Redesigning an antibody Fv against a HicB family protein

The target was a HicB family protein from the Parcubacteria group, possibly a single domain of it: MMYNFATIITKEGRWYVARAVELGVVSQGRNVKDAKENLREAVELFLEDNPRWKKMAPRHVPLITTLKLQRV

The starting Fv, with heavy and light chains each numbered sequentially: VH: EVKLVESGGGLVKPGGSLKLSCAASGFLFYISAMSWVRQTPEKRLEWVVSISGEGKAYYLDSVKGRFTVSRDNARNILYLQMTSLRSEDTAMYFCARNLHTYLSPRIRFDVWGAGTSVTVSS VL: DVLMTQTPLSLPVSLGDQASISCRSSQTLLLRSGKYYLDWFLQKPGQSPKLLIYKVSNRASGVPDRFSGSGSGTDFTLKISRVEAEDLGVYYCFQSSQSPPTFGGGTKLEIK

Folding the sequences together gives this model.
Amino acid sequence: MMYNFATIITKEGRWYVARAVELGVVSQGRNVKDAKENLREAVELFLEDNPRWKKMAPRHVPLITTLKLQRV
Amino acid sequence: EVKLVESGGGLVKPGGSLKLSCAASGFLFYISAMSWVRQTPEKRLEWVVSISGEGKAYYLDSVKGRFTVSRDNARNILYLQMTSLRSEDTAMYFCARNLHTYLSPRIRFDVWGAGTSVTVSS
Amino acid sequence: DVLMTQTPLSLPVSLGDQASISCRSSQTLLLRSGKYYLDWFLQKPGQSPKLLIYKVSNRASGVPDRFSGSGSGTDFTLKISRVEAEDLGVYYCFQSSQSPPTFGGGTKLEIK
Repeated sequence: MMYNFATIITKEGRWYVARAVELGVVSQGRNVKDAKENLREAVELFLEDNPRWKKMAPRHVPLITTLKLQRV
Repeated sequence: EVKLVESGGGLVKPGGSLKLSCAASGFLFYISAMSWVRQTPEKRLEWVVSISGEGKAYYLDSVKGRFTVSRDNARNILYLQMTSLRSEDTAMYFCARNLHTYLSPRIRFDVWGAGTSVTVSS
Repeated sequence: DVLMTQTPLSLPVSLGDQASISCRSSQTLLLRSGKYYLDWFLQKPGQSPKLLIYKVSNRASGVPDRFSGSGSGTDFTLKISRVEAEDLGVYYCFQSSQSPPTFGGGTKLEIK
């Protein structure tokens, strides 16, 4: 069974920050690919250390989008 | 470049106190888990403490209650407050970055500082 | 605590030789996930430790391919296929499969 965690990647200076939204697990990398791969390893460790999450993980694929607002 | 620079080491008598600092640069400190690792005069390496970006910490049993790790995420500084120092605490103390931002017992020290020397002697 | 025993304590070599360093744990390092958290560090004279190998066999960034790691269960090996002068120093294995995380006692790689 596959886990589906919502992931947000933002740029902070020269670094990319990847966050697994439901878990609050965060990683960083020099580019999007590295940040996501570091996050994958961190999430795998989190699930190994917190086995209750294996049964409580979201079953539906989350929808993630952006909301654009004009700056005033 | 990632840099970790320790300071605050010195000579102290048994029962004394000392506060170590580690200045971090070149990465996002506030989300990074960090550790202190020490090297005894016999060159044995020993993990001392790890702390998450949010401040949760795990300690080696022999230092629990005597050492307190803390961090200032605004200034990118990791601290180690040591009290009730013993001769066996004599070591070079290294600041190290754990690759993962979530605090895990599975540790990978991917970057180390140069260390600061602590000597506990009468 | 998991005791990590390294052999040999000192390994004299000539440049260009193959070197092999053993690390043995007092308990299995195998987790239920099938993973091992066993790393290797090199500490060159006057320097802090530097990560060489993580999770048994993965080379850290910038580590030459003459370094390789292997092992399972309680027995782990670091190999250097052709020793260069920059490889001299003390090698440490490190486990974080069990708490607390612990280091081996070190193996000094030195010129004959």

All structures here were modelled, so every effect on binding is a prediction rather than a measurement.

Round 1 tried heavy Y30R, and predicted affinity was on a par with the starting design, the first incumbent. In CDR-H1, Tyr30's hydrogen bond to target Glu12 became a salt bridge, while heavy Ile31 lost its packing on target Val17. Charge pairs near solvent often add little, which may explain the tie. The replacement was not kept.

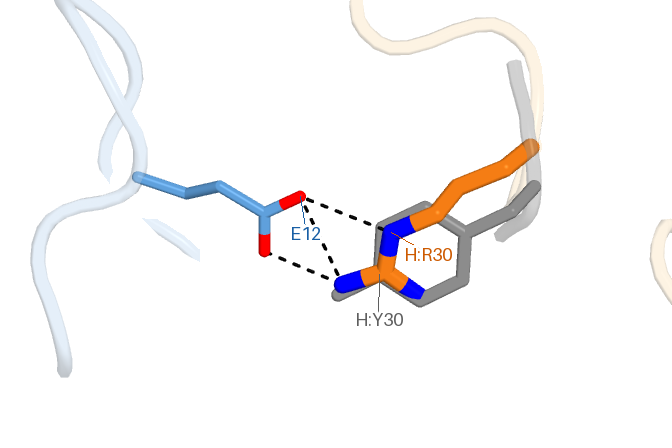
Heavy Y30R beside target Glu12, with the old side chain gray, the new one orange and target residues blue. Only one of the repeated predictions is pictured each time, with dashes for its possible hydrogen bonds; the text follows the consensus of the predictions, so the two can differ.

Carrying heavy L28W in round 2, the binder was severely impaired in predicted binding, and the incumbent stayed. Leu28, also in CDR-H1, had packed against target Glu12, Trp15 and Gln28, with its backbone hydrogen-bonded to Gln28. The variant could not be placed reliably on the target. Tryptophan was probably too bulky for that spot.

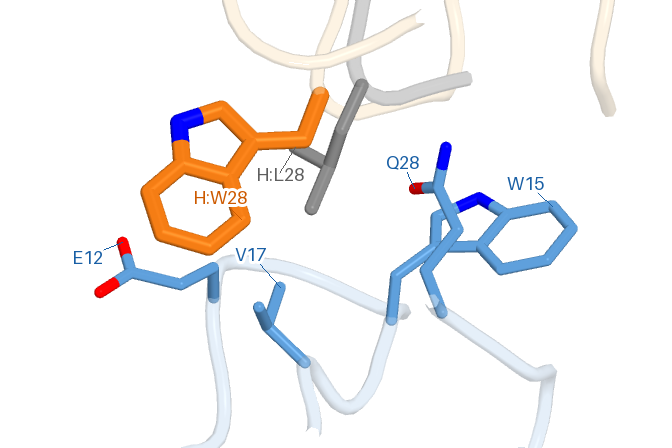
Heavy L28W with target Glu12, Trp15, Val17 and Gln28.

Round 3 combined heavy R97K + L99P + T101N in CDR-H3, and the variant was predicted to bind more strongly, becoming the incumbent. Heavy Leu99 had only grazed target Glu41, whereas Pro99 packed on target Asn38 and formed a main-chain hydrogen bond with target Gln28. Heavy Asn101 kept threonine's packing and hydrogen bond at target Val26 and added a bond between the two backbones. Position 97 made no steady contact either way, and heavy Ser32 lost its bond to target Gln28. Proline may have shaped the loop to lie along the target strand, though no replacement was tested alone.

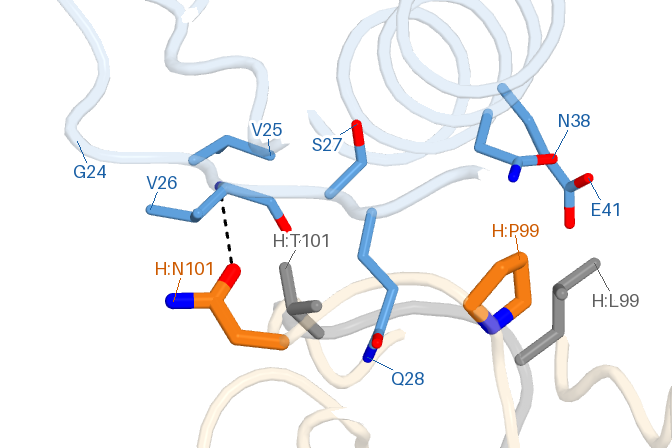
Heavy L99P and T101N with target Gly24 through Gln28, Asn38 and Glu41.

After heavy I31L in round 4, modelled affinity was level with the incumbent's, so nothing was carried forward. Leucine still packed on target Val17 and Val26 but gave up isoleucine's contacts with Ser27 and Gln28, while heavy Tyr102 gained packing on target Asp49. Either isomer seemed adequate to cover the hydrophobic valines.

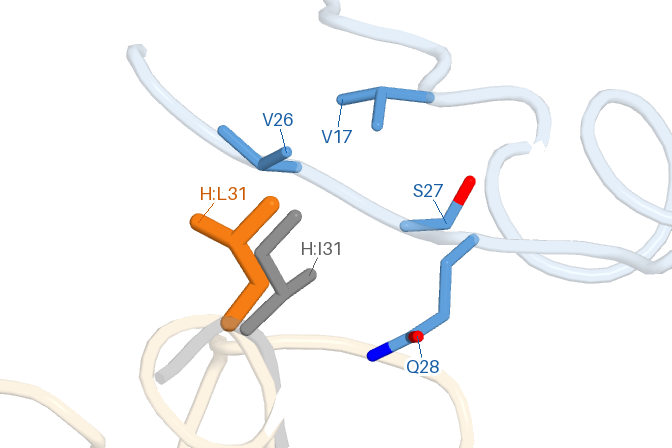
Heavy I31L with target Val17, Val26, Ser27 and Gln28.

With heavy Y30R + I31L + F109L in round 5, predicted binding was essentially unchanged, and the incumbent remained. Heavy Arg30 again paired with target Glu12, and heavy Leu31 covered the valines. Position 109 in CDR-H3 had no lasting target contact as either residue. Small gains at heavy Arg108 and light Lys35 came with lost packing at heavy Phe27.

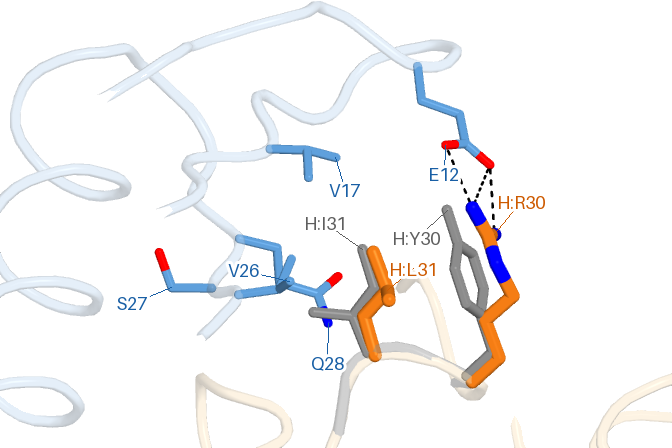
Heavy Y30R and I31L with target Glu12, Val17 and Val26 through Gln28.

Round 6 introduced heavy Y30S + heavy R108P + light S33A, which was predicted to bind far less strongly and was discarded. No trustworthy complex emerged. Each old side chain had engaged a target glutamate: heavy Tyr30 hydrogen-bonded to Glu12, heavy Arg108 salt-bridged to Glu41, and light Ser33 hydrogen-bonded to Glu48. Removing these polar partners together was a plausible cause, and proline may also have distorted CDR-H3.

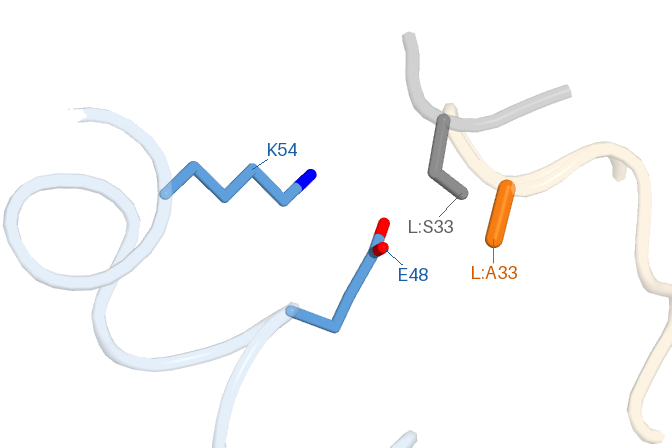
Light S33A with target Glu48 and Lys54.

After heavy I31M + heavy Y102W + light S61D in round 7, the binder showed a large loss in computed affinity and was dropped. Its position on the target was too uncertain to read. Heavy Tyr102 had packed on target Val25, Leu45 and Phe46 while hydrogen-bonding to Asp49, and the larger tryptophan, lacking the hydroxyl, may not have managed both jobs. Methionine also brought more flexibility to the valine patch, so the blame could not be assigned. Light Ser61 had made no steady contact.

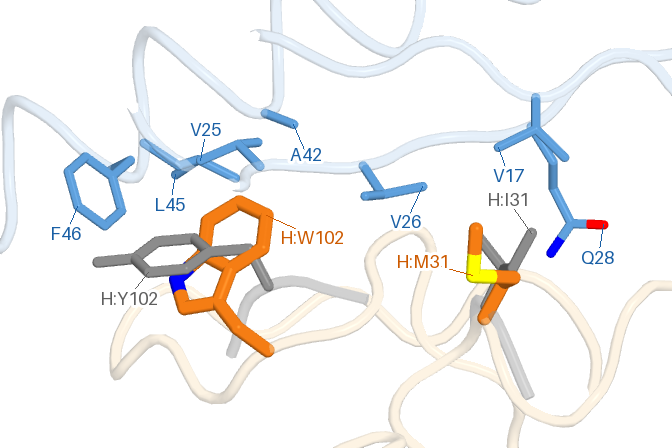
Heavy I31M and Y102W with target Val17, Val25, Val26, Gln28, Ala42, Leu45 and Phe46.

Carrying heavy P99G + heavy N101T + light K35T in round 8, the binder was impaired in predicted binding, so the incumbent held. Heavy Gly99 lost proline's contacts with target Gln28 and Asn38, and heavy Thr101 lacked the backbone-to-backbone bond with target Val26. Light Thr35 gave up lysine's salt bridge to target Glu44 and merely brushed Glu48. CDR-H1 also lost contacts with target Trp15. A floppier CDR-H3 and the missing charge could both have contributed.

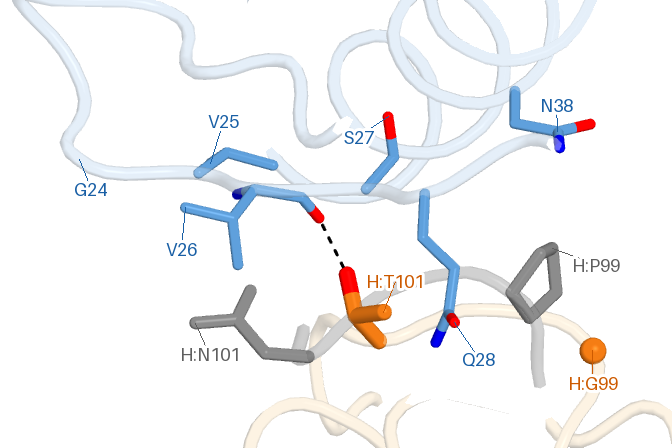
Heavy P99G and N101T with target Gly24 through Gln28 and Asn38.

Round 9 tested heavy R106T + light S33E + light Y37N, and the variant was expected to bind much less strongly. It had no dependable binding mode and was set aside. Heavy Arg106 had salt-bridged to target Asp49 and packed on Leu45, and light Tyr37 had lain against target Leu45 and Glu48. Light Ser33, a hydrogen-bond donor to Glu48, became an acid itself. Making the binder more negative opposite an acidic helix probably hurt.

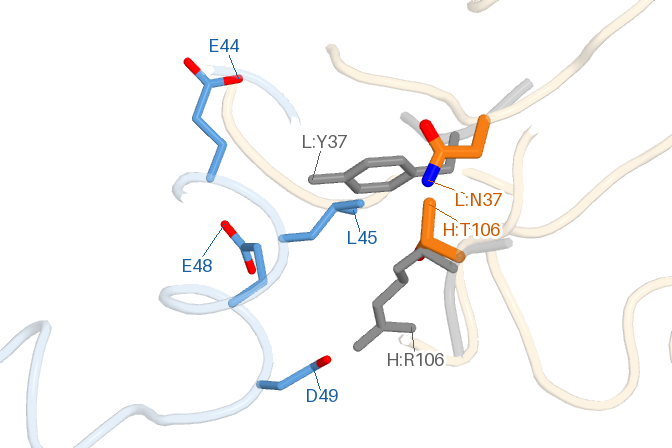
Heavy R106T and light Y37N with target Glu44, Leu45, Glu48 and Asp49.

After heavy Y30R + heavy I31L + light Y37I in round 10, the binder showed a gain in predicted affinity and became the incumbent. The heavy replacements made their familiar contacts with target Glu12 and the valines. In CDR-L1, Ile37 hardly reached target Leu45, but light Arg32 gained hydrogen bonds with target Glu48 involving main-chain atoms. Heavy Tyr102 also packed on target Asp49. Since the heavy replacements had been neutral earlier, the smaller residue at light 37 may have let the loop settle closer, though it was never tried alone.

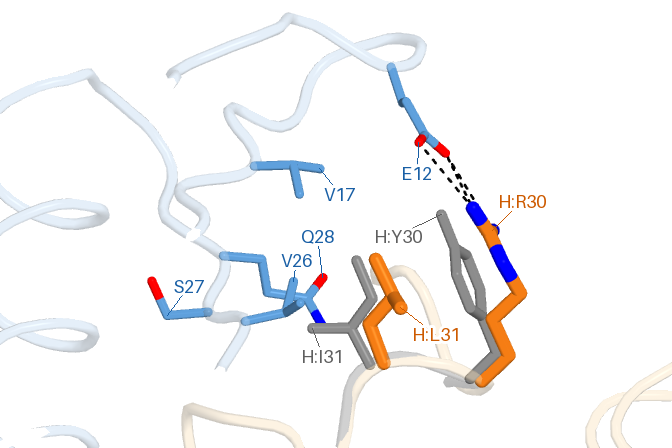
Heavy Y30R and I31L with target Glu12, Val17 and Val26 through Gln28.

With light L31G in round 11, modelled binding was impaired, and the replacement was rejected. This CDR-L1 leucine had packed on target Glu48, and glycine made no steady contact. Heavy Arg106 gained a salt bridge to that glutamate, but heavy Tyr102 lost its packing on target Asp49. Apparently the new charge pair could not offset the lost packing or a looser loop.

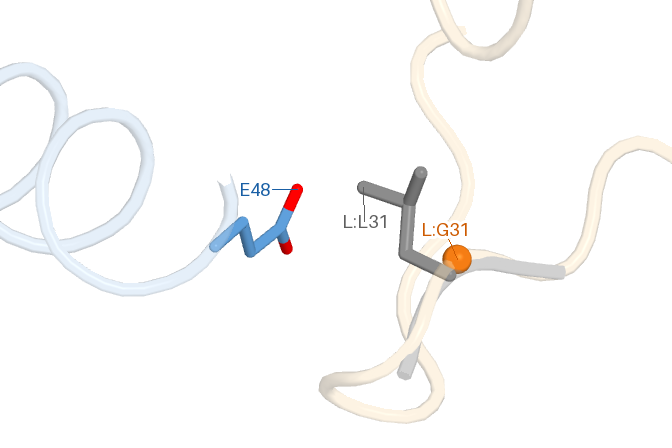
Light L31G with target Glu48.

Round 12 brought heavy L28F + N101D + R108K, predicted to bind far less strongly than the incumbent, which stayed. Heavy Phe28 reached target Val17 but lost leucine's packing on Trp15 and Gln28, and heavy Arg30 lost its salt bridge. Heavy Asp101 retained only the main-chain bond to target Val26, consistent with a carboxylate being unable to donate a hydrogen bond. Heavy Lys108 kept the salt bridge to target Glu41 without arginine's packing. The phenylalanine echoed the trouble with tryptophan, but any of the three could have mattered.

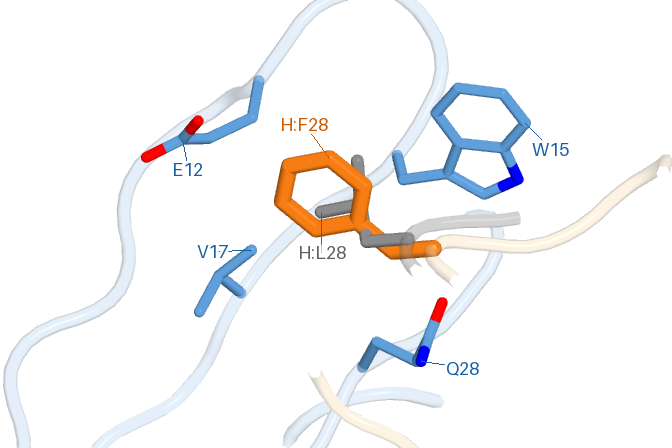
Heavy L28F with target Glu12, Trp15, Val17 and Gln28.

After heavy R30Y + N101T + L103P in round 13, computed affinity fell, and the incumbent was retained. Heavy Tyr30 traded the salt bridge with target Glu12 for a hydrogen bond and packing. Heavy Thr101 kept the main-chain bond and packing at target Val26 but lost the side-chain hydrogen bond. Position 103 had no steady contact, yet heavy Tyr102, Ser104 and Arg106 each lost some packing on the target helix, suggesting that proline there may have bent the loop unfavorably.

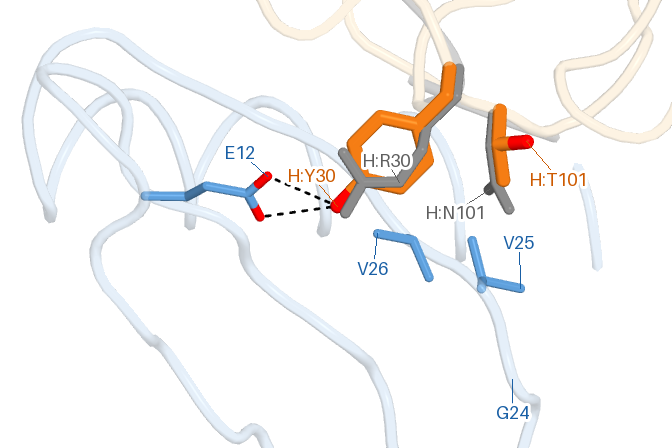
Heavy R30Y and N101T with target Glu12, Gly24, Val25 and Val26.

Carrying heavy R30Y + N101K + R106N in round 14, the binder was badly impaired in predicted binding and was not kept. The model found no convincing placement. Lysine may have been too long for heavy Asn101's seat against target Val26, and asparagine at heavy 106 could not supply the salt bridge to target Asp49. Tyrosine at heavy 30 had been tolerated before, making it the least likely cause.

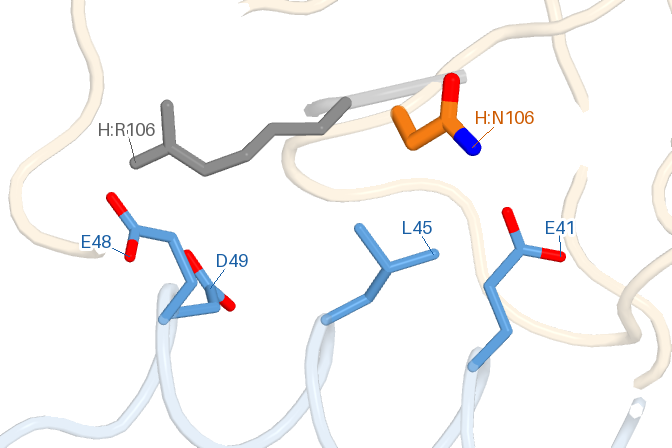
Heavy R106N with target Glu41, Leu45, Glu48 and Asp49.

Round 15 tried light Y54Q, which was predicted to bind about as strongly as the incumbent and was not adopted. This framework position made no steady target contact as either residue, which fitted the tie. Neighboring light Lys55 picked up packing on target Glu41.

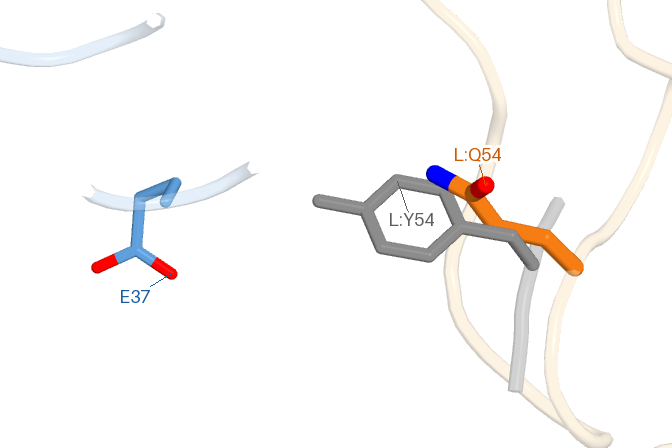
Light Y54Q with target Glu37.

After heavy A33V in round 16, the binder showed a gain in predicted affinity and became the incumbent. Neither alanine nor valine at this CDR-H1 position touched the target steadily, so the contacts did not explain the result. Valine might have supported the loops from within.

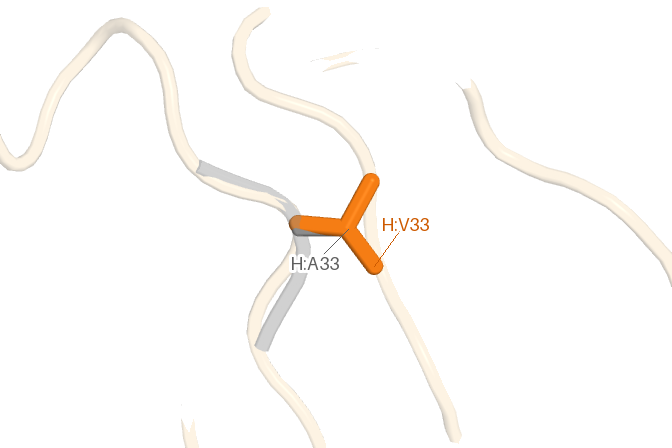
Heavy A33V, with no target residue close enough to be drawn.

That design was the best overall, carrying heavy Y30R + I31L + A33V + R97K + L99P + T101N and light Y37I. It was predicted to bind far better than the start, although its modelled interface was only moderately certain.

Final sequence: VH: EVKLVESGGGLVKPGGSLKLSCAASGFLFRLSVMSWVRQTPEKRLEWVVSISGEGKAYYLDSVKGRFTVSRDNARNILYLQMTSLRSEDTAMYFCAKNPHNYLSPRIRFDVWGAGTSVTVSS VL: DVLMTQTPLSLPVSLGDQASISCRSSQTLLLRSGKYILDWFLQKPGQSPKLLIYKVSNRASGVPDRFSGSGSGTDFTLKISRVEAEDLGVYYCFQSSQSPPTFGGGTKLEIK

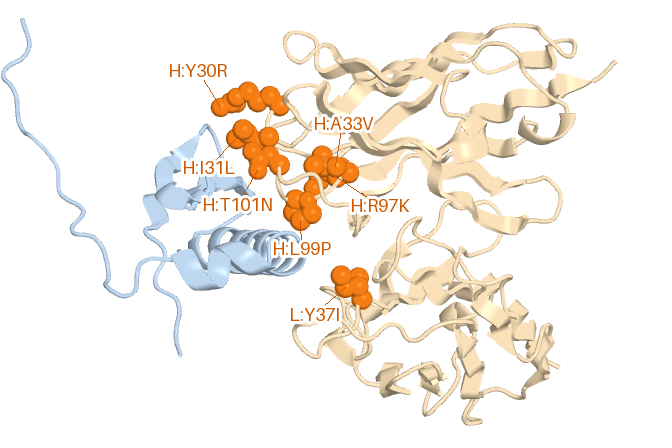
The final complex, with the target pale blue, the binder pale orange and side chains that differ from the start as orange spheres.

On the target's strands, the predictions favored moderately sized hydrophobic side chains: heavy Leu28 against Trp15 and Gln28, and leucine or isoleucine at heavy 31 over Val17 and Val26. Heavy Pro99 and the small, neutral Asn101 hydrogen-bonded to the strand's backbone, while tyrosine or arginine at heavy 30 served target Glu12.

On the acidic helix, they favored heavy Tyr102 against target Leu45 and Phe46, surrounded by positive charges and hydrogen-bond donors. Heavy Arg106 and Ser104 met Asp49, heavy Arg108 met Glu41, light Lys35 and Lys55 met Glu44, and light Leu31, Arg32 and Ser33 held Glu48. The best design also had the smaller isoleucine at light 37 and valine at heavy 33.

The models argued against tryptophan at heavy 28 and glycine at light 31. With less certainty, because these came in combinations, they also disfavored phenylalanine at heavy 28, charged residues at heavy 101, tryptophan at heavy 102, glycine or new prolines in CDR-H3, and removing positive charge or adding negative charge opposite the helix.